The target is a response regulatory domain-containing protein from Mucilaginibacter, and the sequence used may be a single domain of it. The site is a mostly helical surface that combines aliphatic side chains with polar and acidic ones. The binder is a 118-residue nanobody, numbered sequentially along the chain rather than by an antibody scheme. All structures and binding outcomes described here are computed predictions, not measurements.

Target sequence: MEPINILAIGTNTEILPVILRLLNNKPGWQATGASSLTEALAFGSDQKFDLVLIGGGIDNNETLIIKESFIGTPIAIHYGGGSGLLYAEVYQALNIMPE

Starting nanobody: EVQLQESGGGLVQAGGSLRLSCAASGSISRFNGMGWYRQAPGKQREVVAVIISSGITFYVDSVKGRFTISRDNAKNTVYLQMNSLKPEDTAVYYCNVLHGAGGGRDEWGKGTLVTVSS

In the starting design, binder Ile52, Ile56 and Phe58 in CDR2, together with framework Val47, cover a largely hydrophobic patch that includes target Leu37, Thr38, Leu41, Leu64 and Ile65. Binder Gly33 and Ser53 hydrogen bond to target Glu68, while CDR3 meets target Ser69 and Ile71. Each mutant is built on and compared with the current lead, initially this design.

The mutant G33N+R105D is predicted to leave binding about unchanged, and it is not kept. In CDR1, Gly33 hydrogen bonds to target Glu68 through its backbone, whereas Asn33 lies against that residue and bonds to the glutamate's backbone. In CDR3, Arg105 only grazes target Ser45, and Asp105 has no persistent contact.

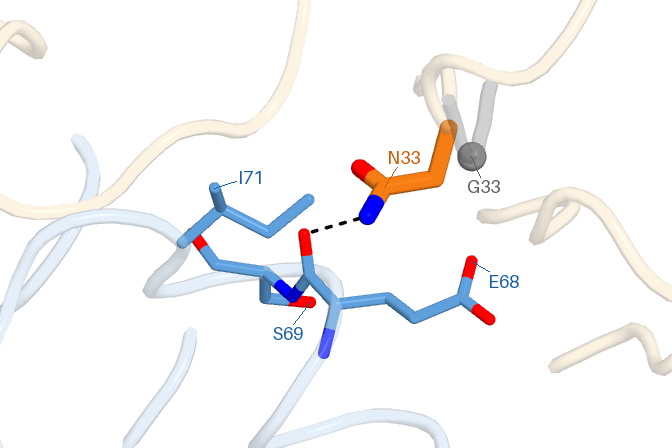
G33N near target Glu68, Ser69 and Ile71, with the old side chain in gray, the new one in orange and target residues in blue. Throughout, dashed lines are the polar contacts of just the one model drawn; only those that persist from model to model count as bonds in the text.

V50A, in CDR2, is expected to reduce affinity sharply. Val50 makes only light contact with target Leu41 and Ile65, yet with alanine the nanobody cannot be placed reliably. The branched hydrophobic side chain may fill space beside these residues or support the neighboring binder side chains that cover them.

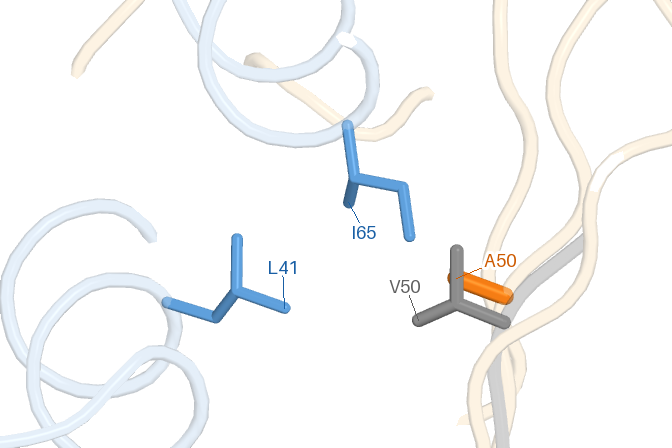
V50A beside target Leu41 and Ile65.

I52V has little effect on predicted affinity and is not adopted. Ile52 in CDR2 rests against target Leu64, Ile65 and Glu68. Valine, one carbon shorter, gives up Leu64 but retains the others, which suggests that a slightly smaller branched aliphatic residue is sufficient.

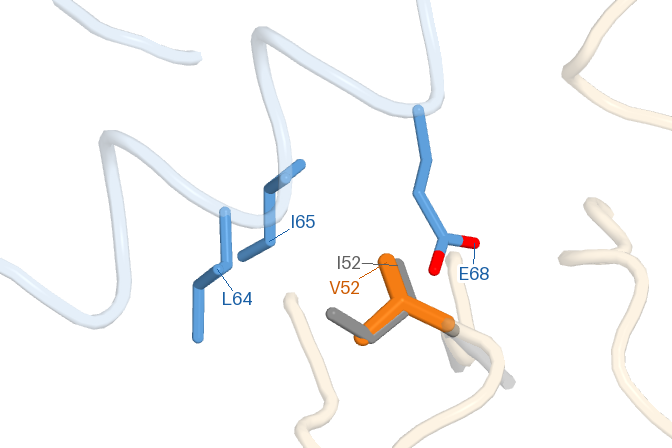
I52V with target Leu64, Ile65 and Glu68.

R105D alone is predicted to impair binding severely. The faint contact of Arg105 with target Ser45 does not explain why the mutant has no dependable pose, although a new negative charge in the vicinity of target Asp46 could be unfavorable. The same replacement is tolerated alongside G33N, so Asn33 may compensate, and any penalty depends on context.

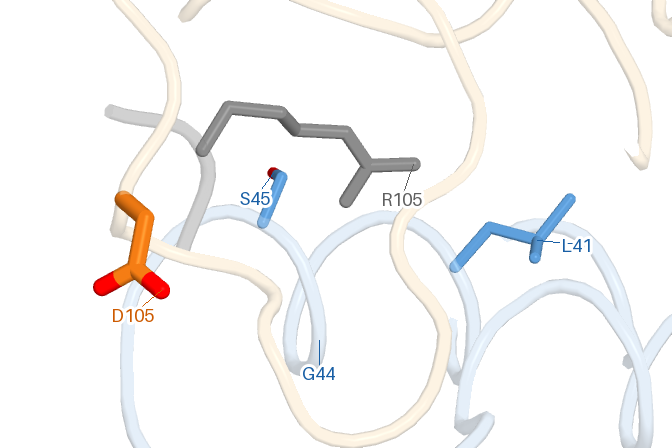
R105D overlaid on the earlier design's pose, near target Leu41, Gly44 and Ser45.

A large loss of affinity is expected for I52H. The contacts of Ile52 with target Leu64, Ile65 and Glu68 give way to an unresolved binding mode. Since valine is accepted here, the likely difficulty is that a flat, polar imidazole fits poorly where an aliphatic group meets the helix.

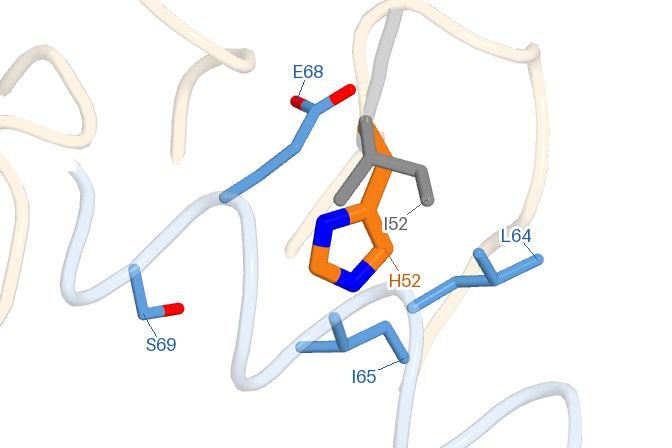
I52H overlaid on the earlier design's pose, with target Leu64, Ile65, Glu68 and Ser69.

The CDR3 mutant H99G+A101P is predicted to impair binding. In the current lead, His99 lies against target Ile71, and Ala101 brushes Ile71 and Thr73; the mutant's placement is uncertain. Glycine removes a contacting side chain and proline restricts the backbone, but the effects cannot be separated.

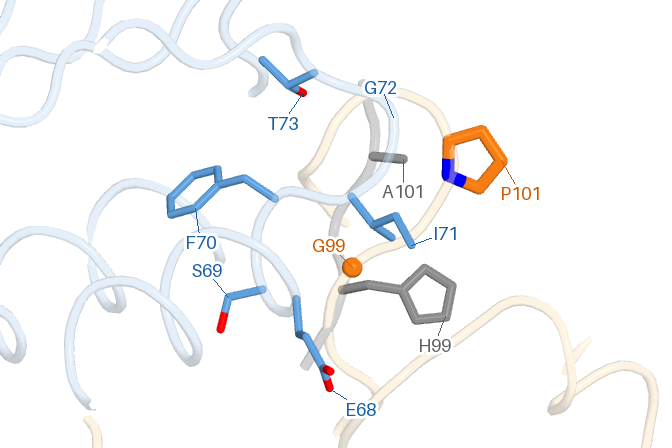
H99G+A101P beside the target segment from Glu68 to Thr73.

G104Y is expected to reduce affinity. Gly104 in CDR3 is at the margin of the interface, just reaching target Lys48, and the tyrosine mutant yields no trustworthy pose. This glycine-rich loop may need the flexibility, or may lack room for a ring.

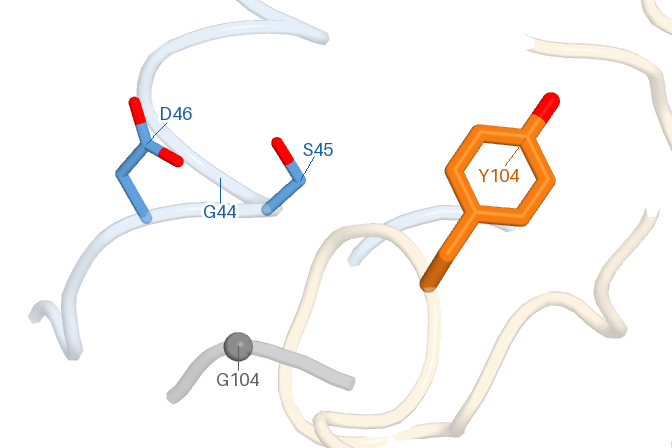
G104Y overlaid on the earlier design's pose, near target Gly44, Ser45 and Asp46.

L98F is predicted to improve binding, and this mutant becomes the current lead. Leu98 in CDR3 contacts target Ser69, while phenylalanine extends the contact to Glu68. Farther along the loop, the backbone of binder Gly102 gains a hydrogen bond to target Thr73. The broader ring probably covers the end of the helix more fully and may help position CDR3.

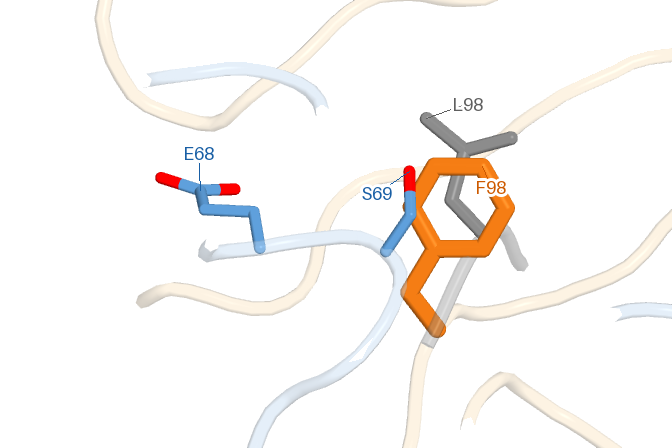
L98F against target Glu68 and Ser69.

F98E is expected to reduce affinity greatly. The nanobody adopts a different pose, in which residue 98 leaves target Glu68 and Ser69, hydrogen bonds to Ser36 and Thr38, and rests on the latter. A carboxylate is plausibly unwelcome next to Glu68, and the new hydrogen bonds do not appear to make up for leaving that position.

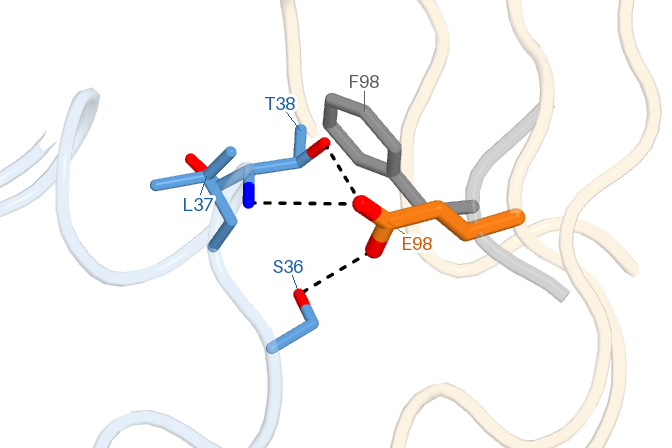
F98E with target Ser36, Leu37 and Thr38, with the old binder overlaid on the new pose.

For F31M+V50T, predicted binding is severely impaired. Phe31 in CDR1 only skims target Glu68, as Val50 does Leu41 and Ile65, and the mutant has no well-defined pose. Threonine keeps the shape of valine but brings a hydroxyl to a hydrophobic spot. That could account for the loss, though a contribution from Met31 cannot be excluded.

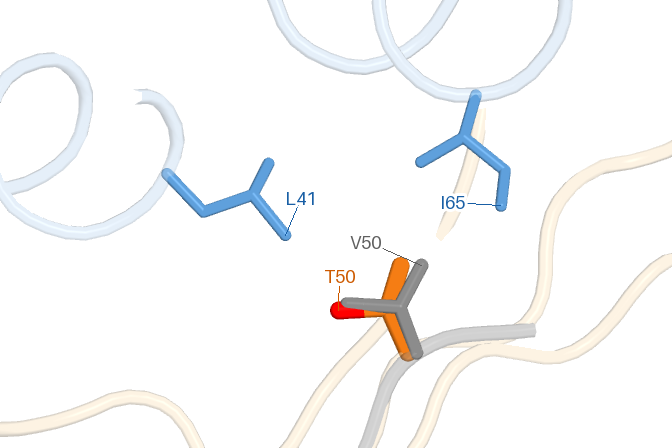
V50T overlaid on the earlier design's pose, beside target Leu41 and Ile65.

F98L+G100K is expected to reduce affinity. With leucine restored, residue 98 contacts target Ser69 but no longer Glu68, the pose shifts, and the bond from binder Gly102 to target Thr73 disappears. Lys100 finds no stable partner, where Gly100 lightly touches target Ile71. Reversing the earlier gain may be enough to explain the result, leaving the role of lysine unclear.

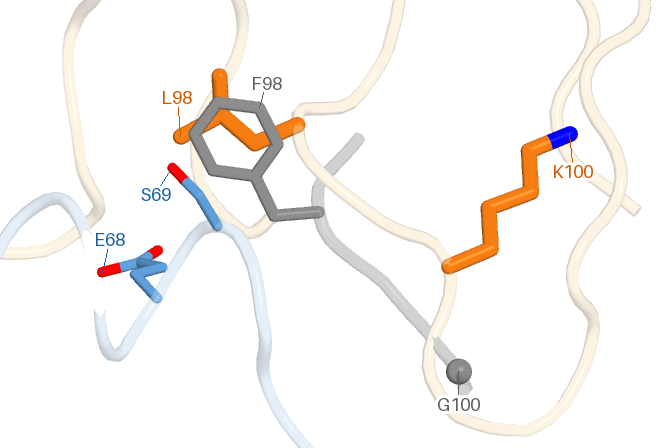
F98L+G100K near target Glu68 and Ser69.

D106Q is expected to enhance affinity and is carried forward, giving a current lead with Phe98 and Gln106. Asp106 in CDR3 has no consistent target contact, whereas the longer, neutral glutamine hydrogen bonds to the backbone of target Gly44. The pose shifts: binder Gly33 and Ser53 lose their bonds to target Glu68, while binder Asn32 bonds to it and lies against both Glu68 and Ile71. An amide can donate a hydrogen bond to a backbone carbonyl, which a carboxylate cannot, and this may underlie the gain.

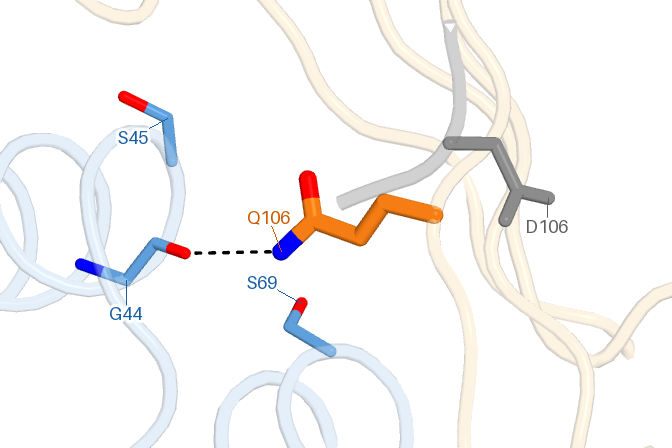
D106Q with target Gly44, Ser45 and Ser69, with the old binder overlaid on the new pose.

The CDR2 mutant V50M+I56R is predicted to impair binding substantially. Ile56 normally sits on target Asn61, Leu64 and Ile65, and Val50 is in marginal contact with Leu41, Ile65 and Ser69. No reliable complex emerges with the replacements. Either a charge on the hydrophobic patch or a longer side chain at position 50 could be responsible.

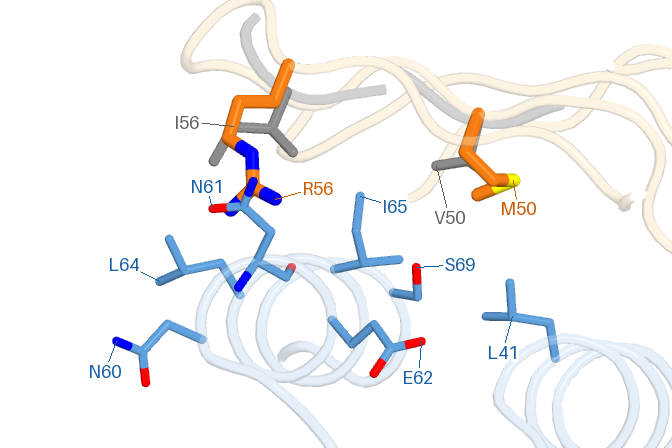
V50M+I56R overlaid on the earlier design's pose, with target residues including Leu41, Asn61, Leu64 and Ile65.

T57L+F98H is predicted to improve binding, so the current lead now carries Leu57, His98 and Gln106. Residue 57 in CDR2 has only slight contact with target Ile65 before and after. His98 retains the contact that Phe98 makes with target Ser69 and adds a hydrogen bond to its backbone. Binder Gly33 and Ser53 regain bonds to target Glu68, including a backbone-to-backbone bond from Gly33, while Asn32 loses its bond to Glu68 and Phe58 loses contact with target Ile65. A ring that can hydrogen bond seems well suited to this polar spot, but neither replacement is tested alone.

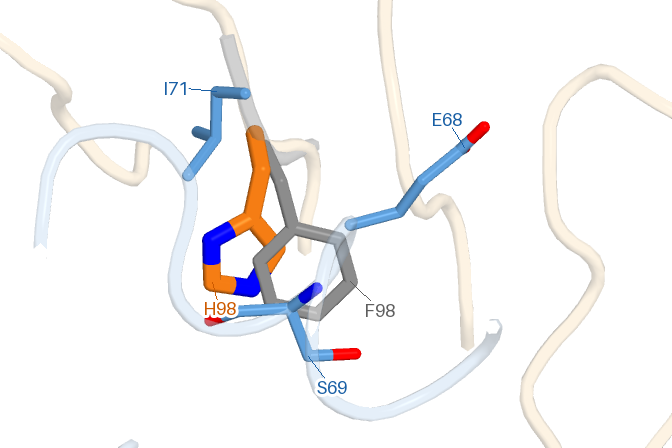
F98H with target Glu68, Ser69 and Ile71.

With H98A, affinity is expected to fall steeply. The hydrogen bond and ring contact with target Ser69 are lost, and the nanobody takes up another pose with Ala98 against target Thr38 and Glu39. As with glutamate, the relocation suggests that the side chain at position 98 helps set the orientation of the whole binder.

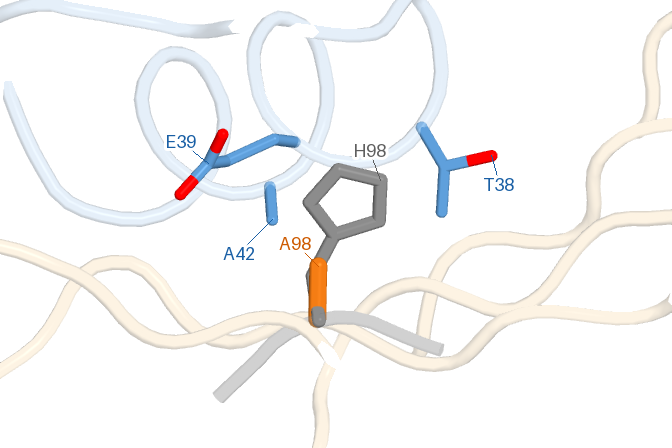
H98A with target Thr38, Glu39 and Ala42, with the old binder overlaid on the new pose.

L57Y is predicted to be roughly neutral for binding, and Leu57 is retained. Both side chains are peripheral to target Ile65. This tolerance is consistent with position 57 contributing little directly, although it does not establish which replacement drives the preceding gain.

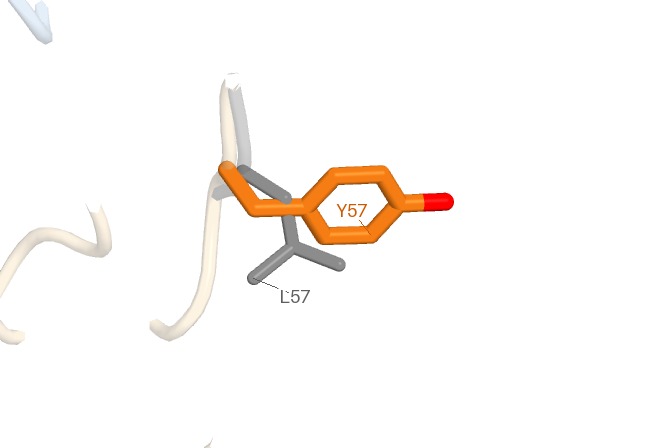
L57Y, with no target residue close enough to be drawn.

G33Q+G100R is expected to reduce affinity considerably. Gln33 lies against target Ser69 and hydrogen bonds to it, but the bonds from the Gly33 backbone and from binder Ser53 to target Glu68 are lost, with binder Asn32 bonding there instead. Arg100, like Gly100, scarcely reaches target Ile71. Glutamine may disturb the close approach to Glu68, but asparagine is tolerated in an earlier background and Arg100 may share the responsibility.

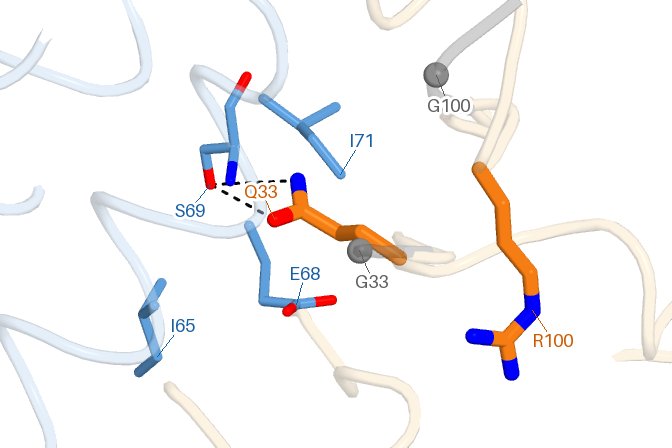
G33Q+G100R near target Ile65, Glu68, Ser69 and Ile71.

Q106Y is predicted to impair binding strongly. In place of the glutamine's bond to the backbone of target Gly44, tyrosine lies against Gly44 and Ser45 and bonds to the backbone of Ser69. Binder Asn32 and Gly103 gain bonds to target Glu68 and Lys48, respectively. However, binder Gly33 loses its bonds to Glu68, and framework Arg45 loses its bond to the backbone of target Ser45. The bulky ring appears to gain contacts at the expense of a better arrangement.

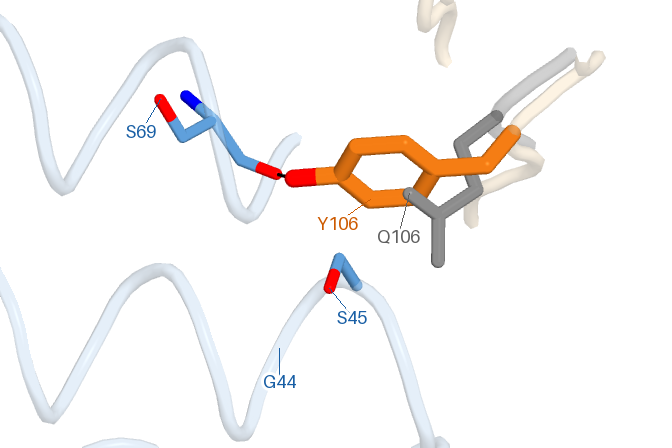
Q106Y with target Gly44, Ser45 and Ser69.

Q106L is expected to cause a major reduction in affinity. Leucine cannot form the side-chain hydrogen bond to target Gly44 and only brushes Gly44 and Ser45. Binder Asn32 also loses contact with target Glu68 and Ile71, and the backbone-to-backbone bond between binder Gly33 and Glu68 breaks. Because leucine is neutral and similar in size to glutamine, the result points to the amide itself, beyond simply removing the aspartate's charge.

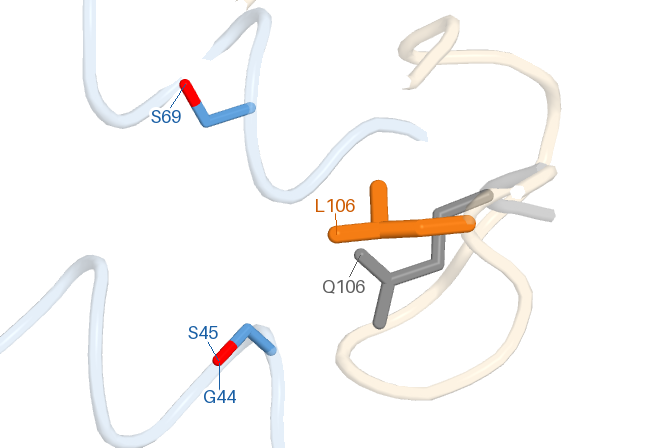
Q106L with target Gly44, Ser45 and Ser69.

The best design overall is T57L+L98H+D106Q. It is expected to have much higher affinity than the starting nanobody, and its interface is modelled with confidence.

Final nanobody: EVQLQESGGGLVQAGGSLRLSCAASGSISRFNGMGWYRQAPGKQREVVAVIISSGILFYVDSVKGRFTISRDNAKNTVYLQMNSLKPEDTAVYYCNVHHGAGGGRQEWGKGTLVTVSS

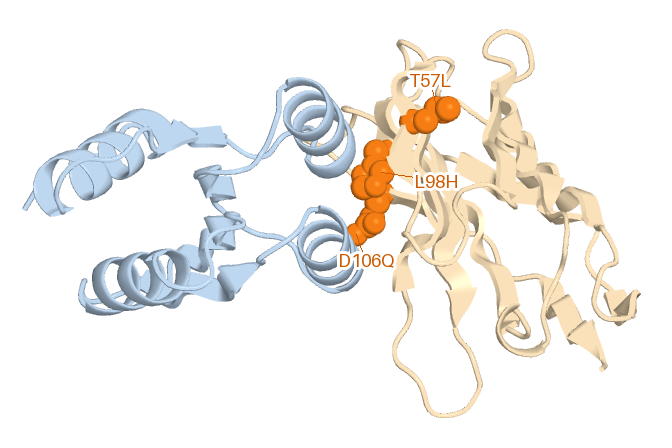
The final complex, with the target in pale blue, the binder in pale orange and side chains that differ from the start as orange spheres.

The predictions favor a binder that covers this target's hydrophobic patch and places hydrogen-bonding groups along its edges. Binder Val47 and Phe58 cover the region around target Thr38 and Leu41, and Ile52 and Ile56 cover Leu64 and Ile65. Position 52 suits isoleucine or valine, and position 50 is best left as valine. Around target Glu68, the favored arrangement has hydrogen bonds from binder Gly33 and Ser53, with Asn32 alongside. Position 98 favors a ring against target Ser69, with histidine in the best design, and position 106 favors glutamine directed at the backbone of target Gly44. Nearby, framework Tyr37 and Trp108 rest on target Ser45, and binder Arg45 bonds to its backbone and forms a salt bridge with target Asp46. Position 57 accepts either leucine or tyrosine.

The predictions disfavor alanine at binder position 50, histidine at 52, alanine or glutamate at 98, tyrosine at 104, aspartate at 105 on its own, and aspartate, leucine or tyrosine at 106. Evidence against arginine at 56 and against changes at 99 to 101 is less certain, because it comes only from combined replacements. Throughout, a light contact is no guarantee that a residue can be replaced, and new contacts are not expected to help if they displace better ones.